Nanobody recognition of CciR from Burkholderiaceae

Target sequence: MAYLISAQFHFELHRLALVPSRRAAHLLTPRQLECLTWVARGKTSAEIGEILGCSRYTVDYHIEEAMEALNIRSRTAAAVHATVQGIIKP

Starting nanobody, numbered sequentially rather than by an antibody scheme: QVQLQESGGGLVQAGGSLRLSCAASGGTFSKQPAGWFRQAPGKEREFVAASLGFSGKTYYADSVRGRFTISRDNAKNTVYLEMNSLKPEDTAVYYCAAGWPPKRDPEDPDGGKFWGQGTQVTVSS

This is the structural model for those sequences.
Amino acid sequence: MAYLISAQFHFELHRLALVPSRRAAHLLTPRQLECLTWVARGKTSAEIGEILGCSRYTVDYHIEEAMEALNIRSRTAAAVHATVQGIIKP
Amino acid sequence: QVQLQESGGGLVQAGGSLRLSCAASGGTFSKQPAGWFRQAPGKEREFVAASLGFSGKTYYADSVRGRFTISRDNAKNTVYLEMNSLKPEDTAVYYCAAGWPPKRDPEDPDGGKFWGQGTQVTVSS
Repeated sequence: MAYLISAQFHFELHRLALVPSRRAAHLLTPRQLECLTWVARGKTSAEIGEILGCSRYTVDYHIEEAMEALNIRSRTAAAVHATVQGIIKP
Repeated sequence: QVQLQESGGGLVQAGGSLRLSCAASGGTFSKQPAGWFRQAPGKEREFVAASLGFSGKTYYADSVRGRFTISRDNAKNTVYLEMNSLKPEDTAVYYCAAGWPPKRDPEDPDGGKFWGQGTQVTVSS
């Protein structure tokens, strides 16, 4: 049996509170989504900090909080996962 | 709830060294970001150093880079700040902080969720 969860089916499960929302985009802060989007575009944390007007530390902090929320240990893998799942649109 | 207690402050001559400790109770530092801030008389509290909980990656203010080292000992539930080549400008009350809210930048001096009471460091010339 192939895994078949469409965007519509996922929306219905979330609407009915049948699926915990821990992996959904609204569990990530706007800053976390923003940072992951730039990671997906191939930017370094220093470059992202320059774009967003914050330090590299602030960028890395938000990326790592997003990685923990997604339970993914690689920043590249986290960005790819978020893109594939439609959490971000790089 | 998590309580943080700093220790290791004191009076030291310029060029000297101190190691500050921040012990947690009621919770653990493991996998949590933790950091050090300082406040000199008449000045706002400023960022000194931080360690991210997930990766352990460390960050320093430019004024202390190369002289200060943050580290962790998870077995003792303690975060350290090793301070070398101390200068009179390093004189301040040093605060340990942990557990930033998701919407706060971690360098924000008011952003940390848990704070210690502070330990005085005085560097004489």

All structures and binding outcomes described here were computed, not measured.

1. Four binder edits came together: G to S at position 53 in CDR2 and, in CDR3, P to N at 101, R to G at 104 and E to D at 107. The starting nanobody had no reliable pose from which to read contacts. The mutant was a better predicted binder and became the parent. D107 hydrogen-bonded to target S55 and T58 and lay against target Y57, while S53 grazed target E68 and the other two made no lasting contact. The aspartate may have anchored CDR3, but its effect was not isolated.

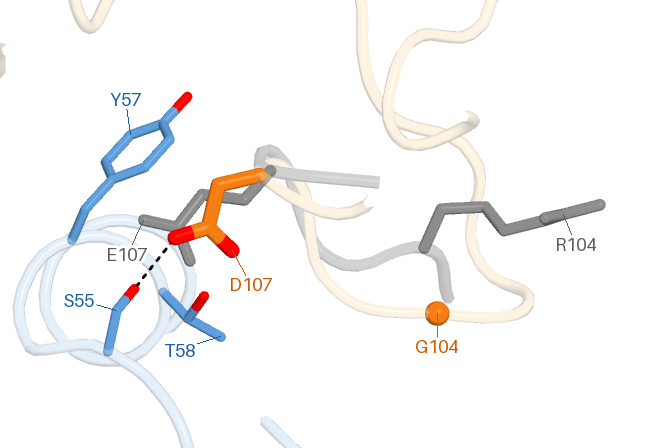
E to D at 107 and R to G at 104, with old side chains gray, new ones orange, and target S55, Y57 and T58 blue. These views use one predicted model apiece and draw its polar contacts as dashes; the description keeps to bonds found in a majority of the models.

2. L to R at position 52 replaced a CDR2 leucine nestled against target Y57, D60, Y61 and E64. The edit was predicted to diminish binding sharply. No dependable pose emerged; despite nearby acids, the site probably could not accommodate a long, charged side chain.

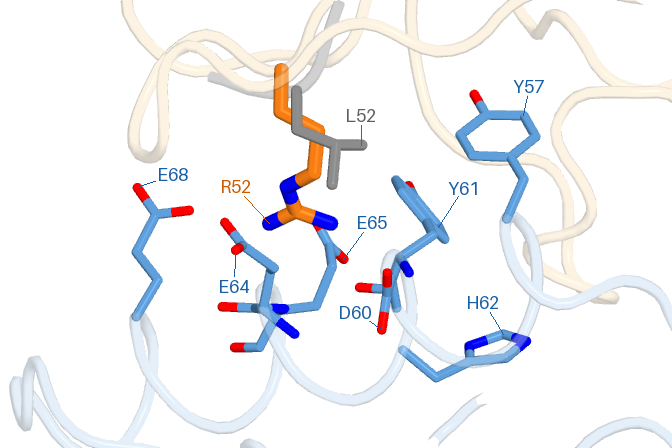
L to R at 52, overlaid on the parent's pose near target Y57, D60, Y61 and E64.

3. The same leucine was shortened, L to T at position 52. The calculation strongly disfavored this mutant and could not place it reliably. Small, polar threonine presumably lacked the leucine's nonpolar reach.

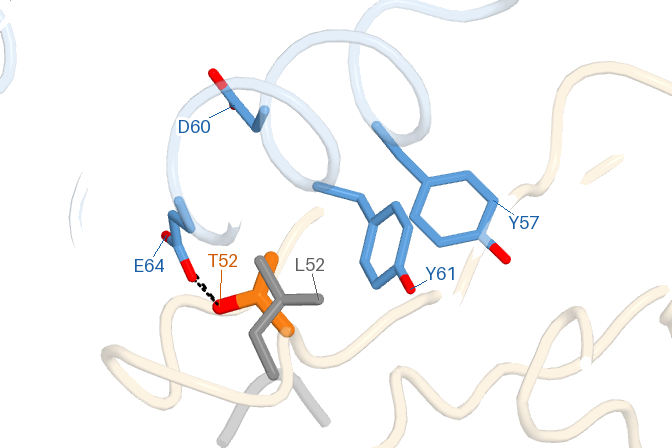
L to T at 52, beside target Y57, D60, Y61 and E64.

4. Y to L at position 59 in CDR2 accompanied P to M at 106 in CDR3. The tyrosine had touched target R56, Y57 and D60, hydrogen-bonding to the last; the proline had touched target Y57, T58 and Y61. The modelled interface improved, and both edits were kept. L59 retained target Y57 and D60, while M106 kept the proline's partners and added a backbone hydrogen bond to target T58. The pose shifted: binder L52 left target Y57 and D60, binder F54 reached target N71, and the backbone of binder Y60 bonded to target Y57. Replacing proline frees a backbone NH, which may have helped, though either edit could have been responsible.

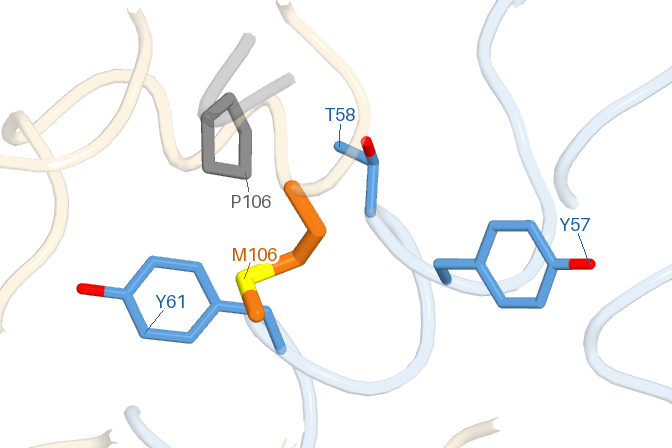
P to M at 106, with target Y57, T58 and Y61.

5. P to K at position 33 changed a CDR1 residue that skimmed target Y61, and M to S at 106 removed the methionine lying against target Y57, T58 and Y61. This was a far poorer predicted binder, without a settled pose. Serine probably covered the tyrosines poorly, although the lysine may also have interfered.

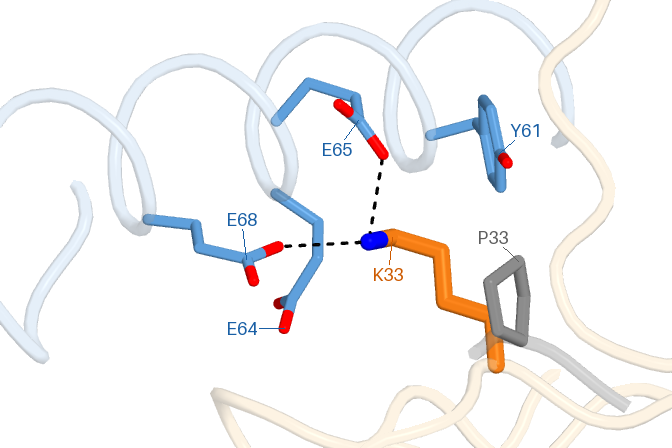
P to K at 33, near target Y61, E64, E65 and E68.

6. F to V at position 54 in CDR2 was paired with G to D at 104. The phenylalanine had contacted target E64, M67, E68, N71, I72 and R73; the glycine had only brushed target T58 and H62. The pair was expected to reduce affinity greatly, and no credible complex formed. Valine was plausibly too small to replace the ring, though losing glycine's flexibility could also have mattered.

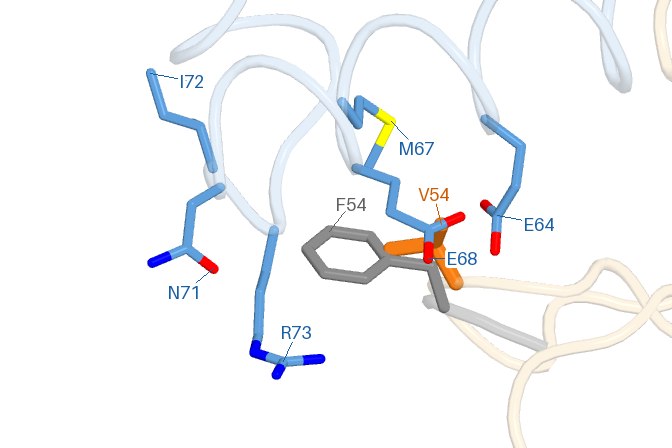
F to V at 54, overlaid on the parent's pose among target E64, M67, E68, N71, I72 and R73.

7. The edits were S to G at position 55 in CDR2 and D to E at 107. The serine had hydrogen-bonded to target E64, and the aspartate to target S55. Predicted binding diminished steeply, leaving the pose uncertain. Removing a hydroxyl and lengthening an acid may have disturbed polar anchors in both loops.

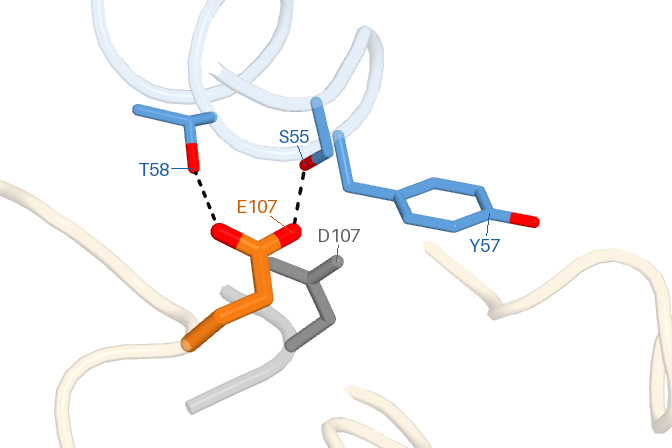
D to E at 107, with target S55, Y57 and T58.

8. This mutant combined L to N at position 52, F to N at 54, K to R at 57 and M to Q at 106. The old residues had touched, respectively, target Y61 and E64, the patch around target M67, target D60, and target Y57, T58 and Y61. It was heavily disfavored by the calculation. No trustworthy pose remained, probably because three hydrophobic side chains had become polar amides.

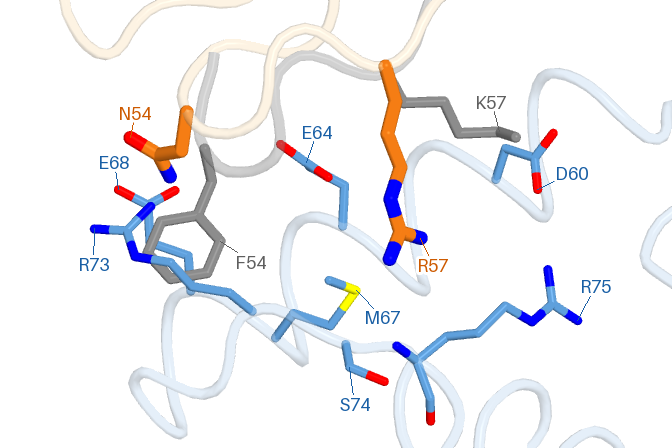
F to N at 54 and K to R at 57, overlaid on the parent's pose near target D60, E64, M67, R73 and R75.

9. A single edit, P to H at position 33, replaced the proline that lightly touched target Y61. It was predicted to boost binding greatly and was carried forward. H33 rested against target Y61 and E64 and hydrogen-bonded to target E65, while binder L52 lost contact with target Y61. A flat ring bearing hydrogen-bond donors appeared well suited to this aromatic and acidic stretch of helix.

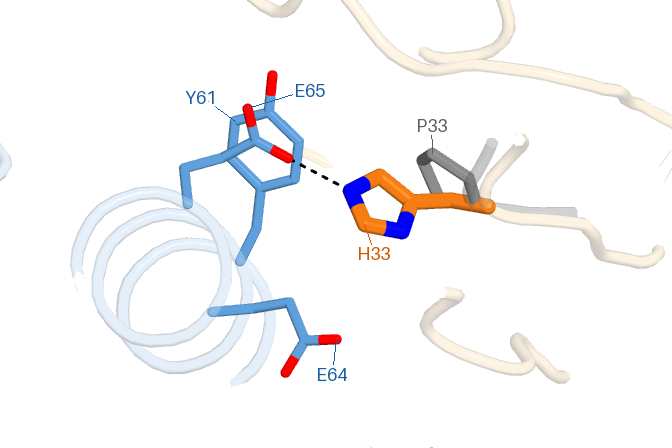
P to H at 33, with target Y61, E64 and E65.

10. L to F at position 52, K to D at 57, W to R at 100 and M to F at 106 were combined. The leucine had touched target E64, the lysine had formed a salt bridge with target D60, the CDR3 tryptophan had grazed target Y61, and the methionine had spanned target Y57 and Y61. The modelled interface deteriorated. Both phenylalanines made contact, and R100 formed salt bridges with target E65 and E68, but D57 sat near the like charge of target E64. Trading attraction for repulsion may have outweighed the gains.

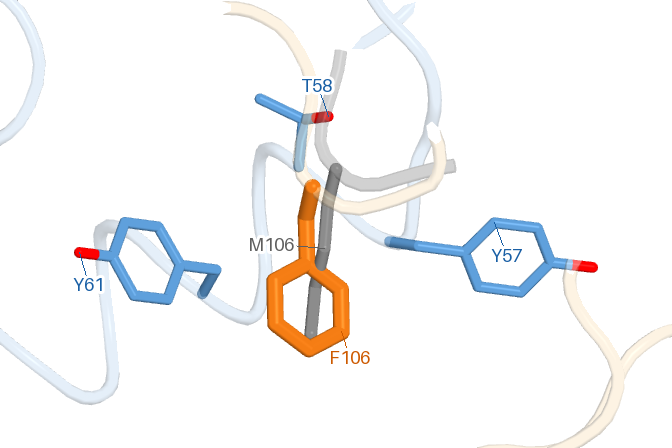
M to F at 106, beside target Y57, T58 and Y61.

11. The edits were F to I at position 29, S to T at 55, L to Y at 59 and P to G at 102. The CDR1 phenylalanine had no steady partner, the serine had bonded to target E64, the leucine had touched target Y57 and D60, and the proline had met target Y61. The mutant was a poorer predicted binder. T55 kept the serine's bonds and Y59 hydrogen-bonded to target D60, but I29 and G102 made no lasting contact, and binder Y60 lost its backbone bond to target Y57. Restoring tyrosine may have partly undone the earlier shift in pose.

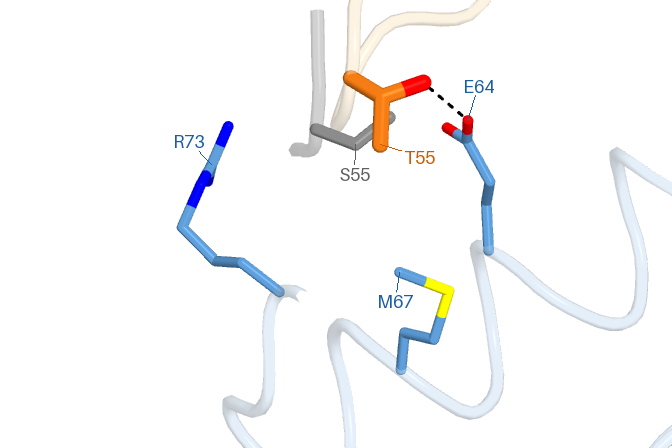
S to T at 55, with target E64, M67 and R73.

12. L to M at position 52 and L to F at 59 joined G to E at 104 and D to G at 107. The leucines had together contacted target E64, Y57 and D60, the glycine had brushed target T58, and the aspartate had bonded to target S55. Affinity was expected to be much reduced, and the pose was unresolved. Loss of the aspartate anchor was one plausible cause among several.

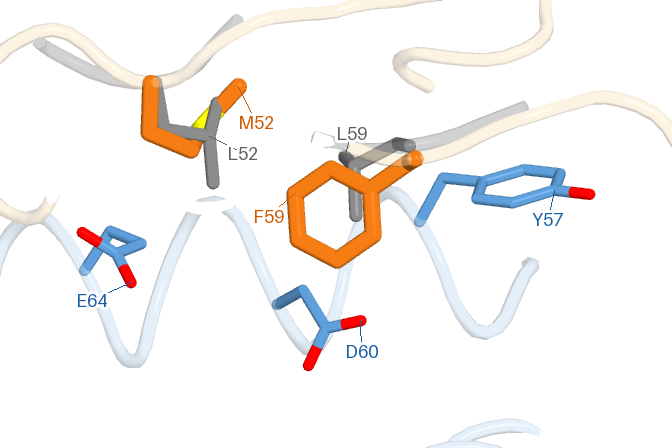
L to F at 59 and L to M at 52, near target Y57, D60 and E64.

13. This mutant carried F to Y at position 54, S to Y at 55, D to N at 105 and M to T at 106. Both old CDR2 residues had hydrogen-bonded to target E64, and both CDR3 residues to target T58. The calculation strongly disfavored it and found no convincing pose. Two tyrosines may have crowded CDR2, while threonine offered less nonpolar surface than methionine.

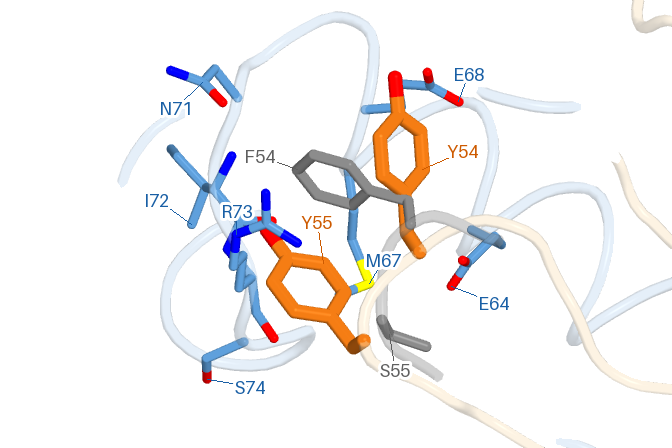
F to Y at 54 and S to Y at 55, overlaid on the parent's pose near target E64, M67, E68 and R73.

14. S to T at position 55 and P to G at 102 were tested as a pair, replacing partners of target E64 and Y61, respectively. Predicted binding was essentially unchanged, and the parent was retained. T55 kept its bonds and also touched target M67 and R73; the backbones of binder G102 and K103 bonded to target Y61. New backbone bonds may have offset the lost proline contact. This tolerance suggested that position 29 or 59 had contributed to the decline of mutant 11.

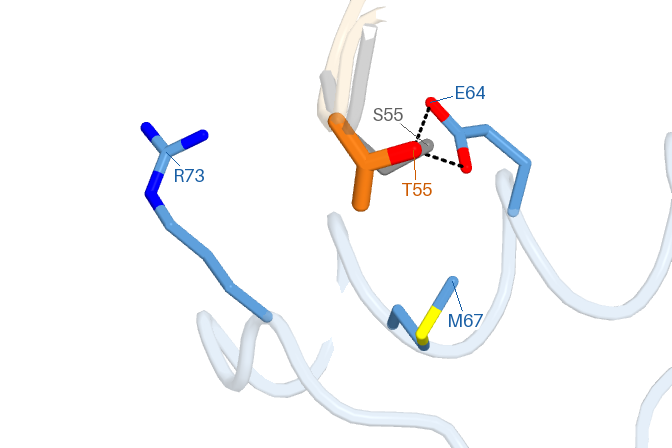
S to T at 55, beside target E64, M67 and R73.

15. L to I at position 52, F to Q at 54, L to I at 59 and G to T at 104 were made together. The leucines had met target E64, Y57 and D60, the ring had covered the patch around target M67, and the glycine had skimmed target T58. A much poorer predicted binder resulted, with no reliable placement. Losing the ring was a likely cause, though three new β-branched residues could also have strained the loops.

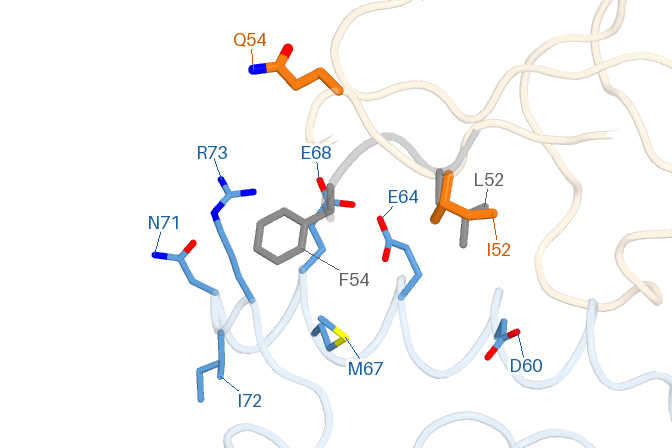
F to Q at 54 and L to I at 52, overlaid on the parent's pose near target D60, E64, M67 and R73.

16. G to R at position 99 and P to F at 109 changed CDR3 residues without steady target contacts. The modelled interface deteriorated severely. Neither new residue engaged the target, yet binder D107 lost target S55 and Y57, and binder L59 lost target Y57. Direct contacts at the edited sites did not explain this; the loop may have changed shape.

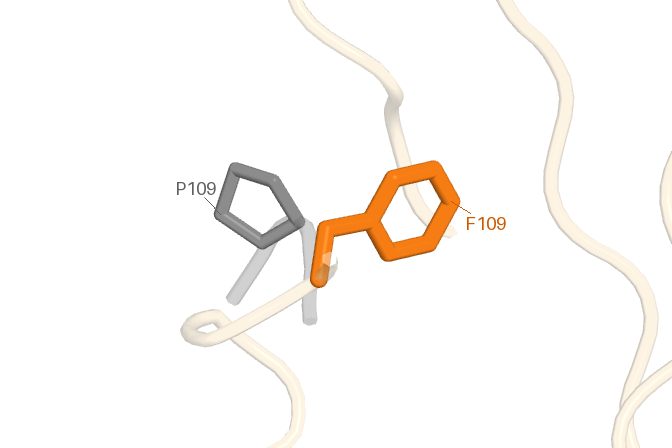
P to F at 109, with the parent overlaid on the mutant's pose and no target residue close enough to draw.

The best predicted binder was mutant 9, which included the edits of mutants 1 and 4 and far surpassed the starting nanobody: QVQLQESGGGLVQAGGSLRLSCAASGGTFSKQHAGWFRQAPGKEREFVAASLSFSGKTLYADSVRGRFTISRDNAKNTVYLEMNSLKPEDTAVYYCAAGWNPKGDMDDPDGGKFWGQGTQVTVSS

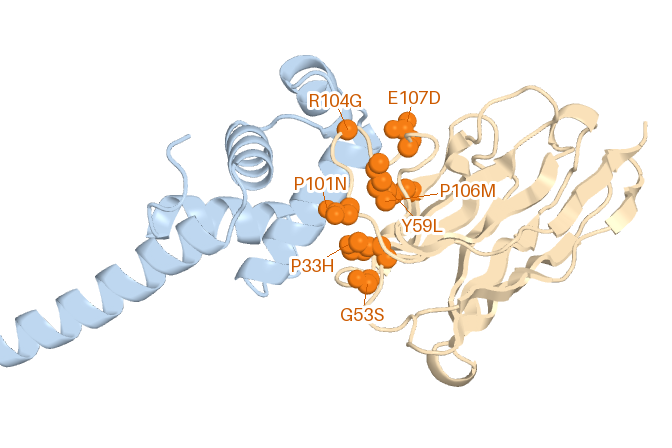
The whole final complex, with the target pale blue, the binder pale orange, and side chains that differ from the start as orange spheres.

Against CciR, the predictions favored histidine at binder position 33, facing target Y61, E64 and E65, and leucine over arginine or threonine at 52; single edits supported both. Combined edits and contacts suggested a phenyl ring at 54 for the patch around target M67, and nonpolar side chains at 59 and 106 against target Y57. They also pointed to a small hydroxyl residue at 55 for target E64, lysine at 57 for target D60, and aspartate at 107 for target S55. The calculation disfavored mutants with smaller or polar replacements at binder 54 or 106, an acid at 57, or bulky residues at 99 and 109.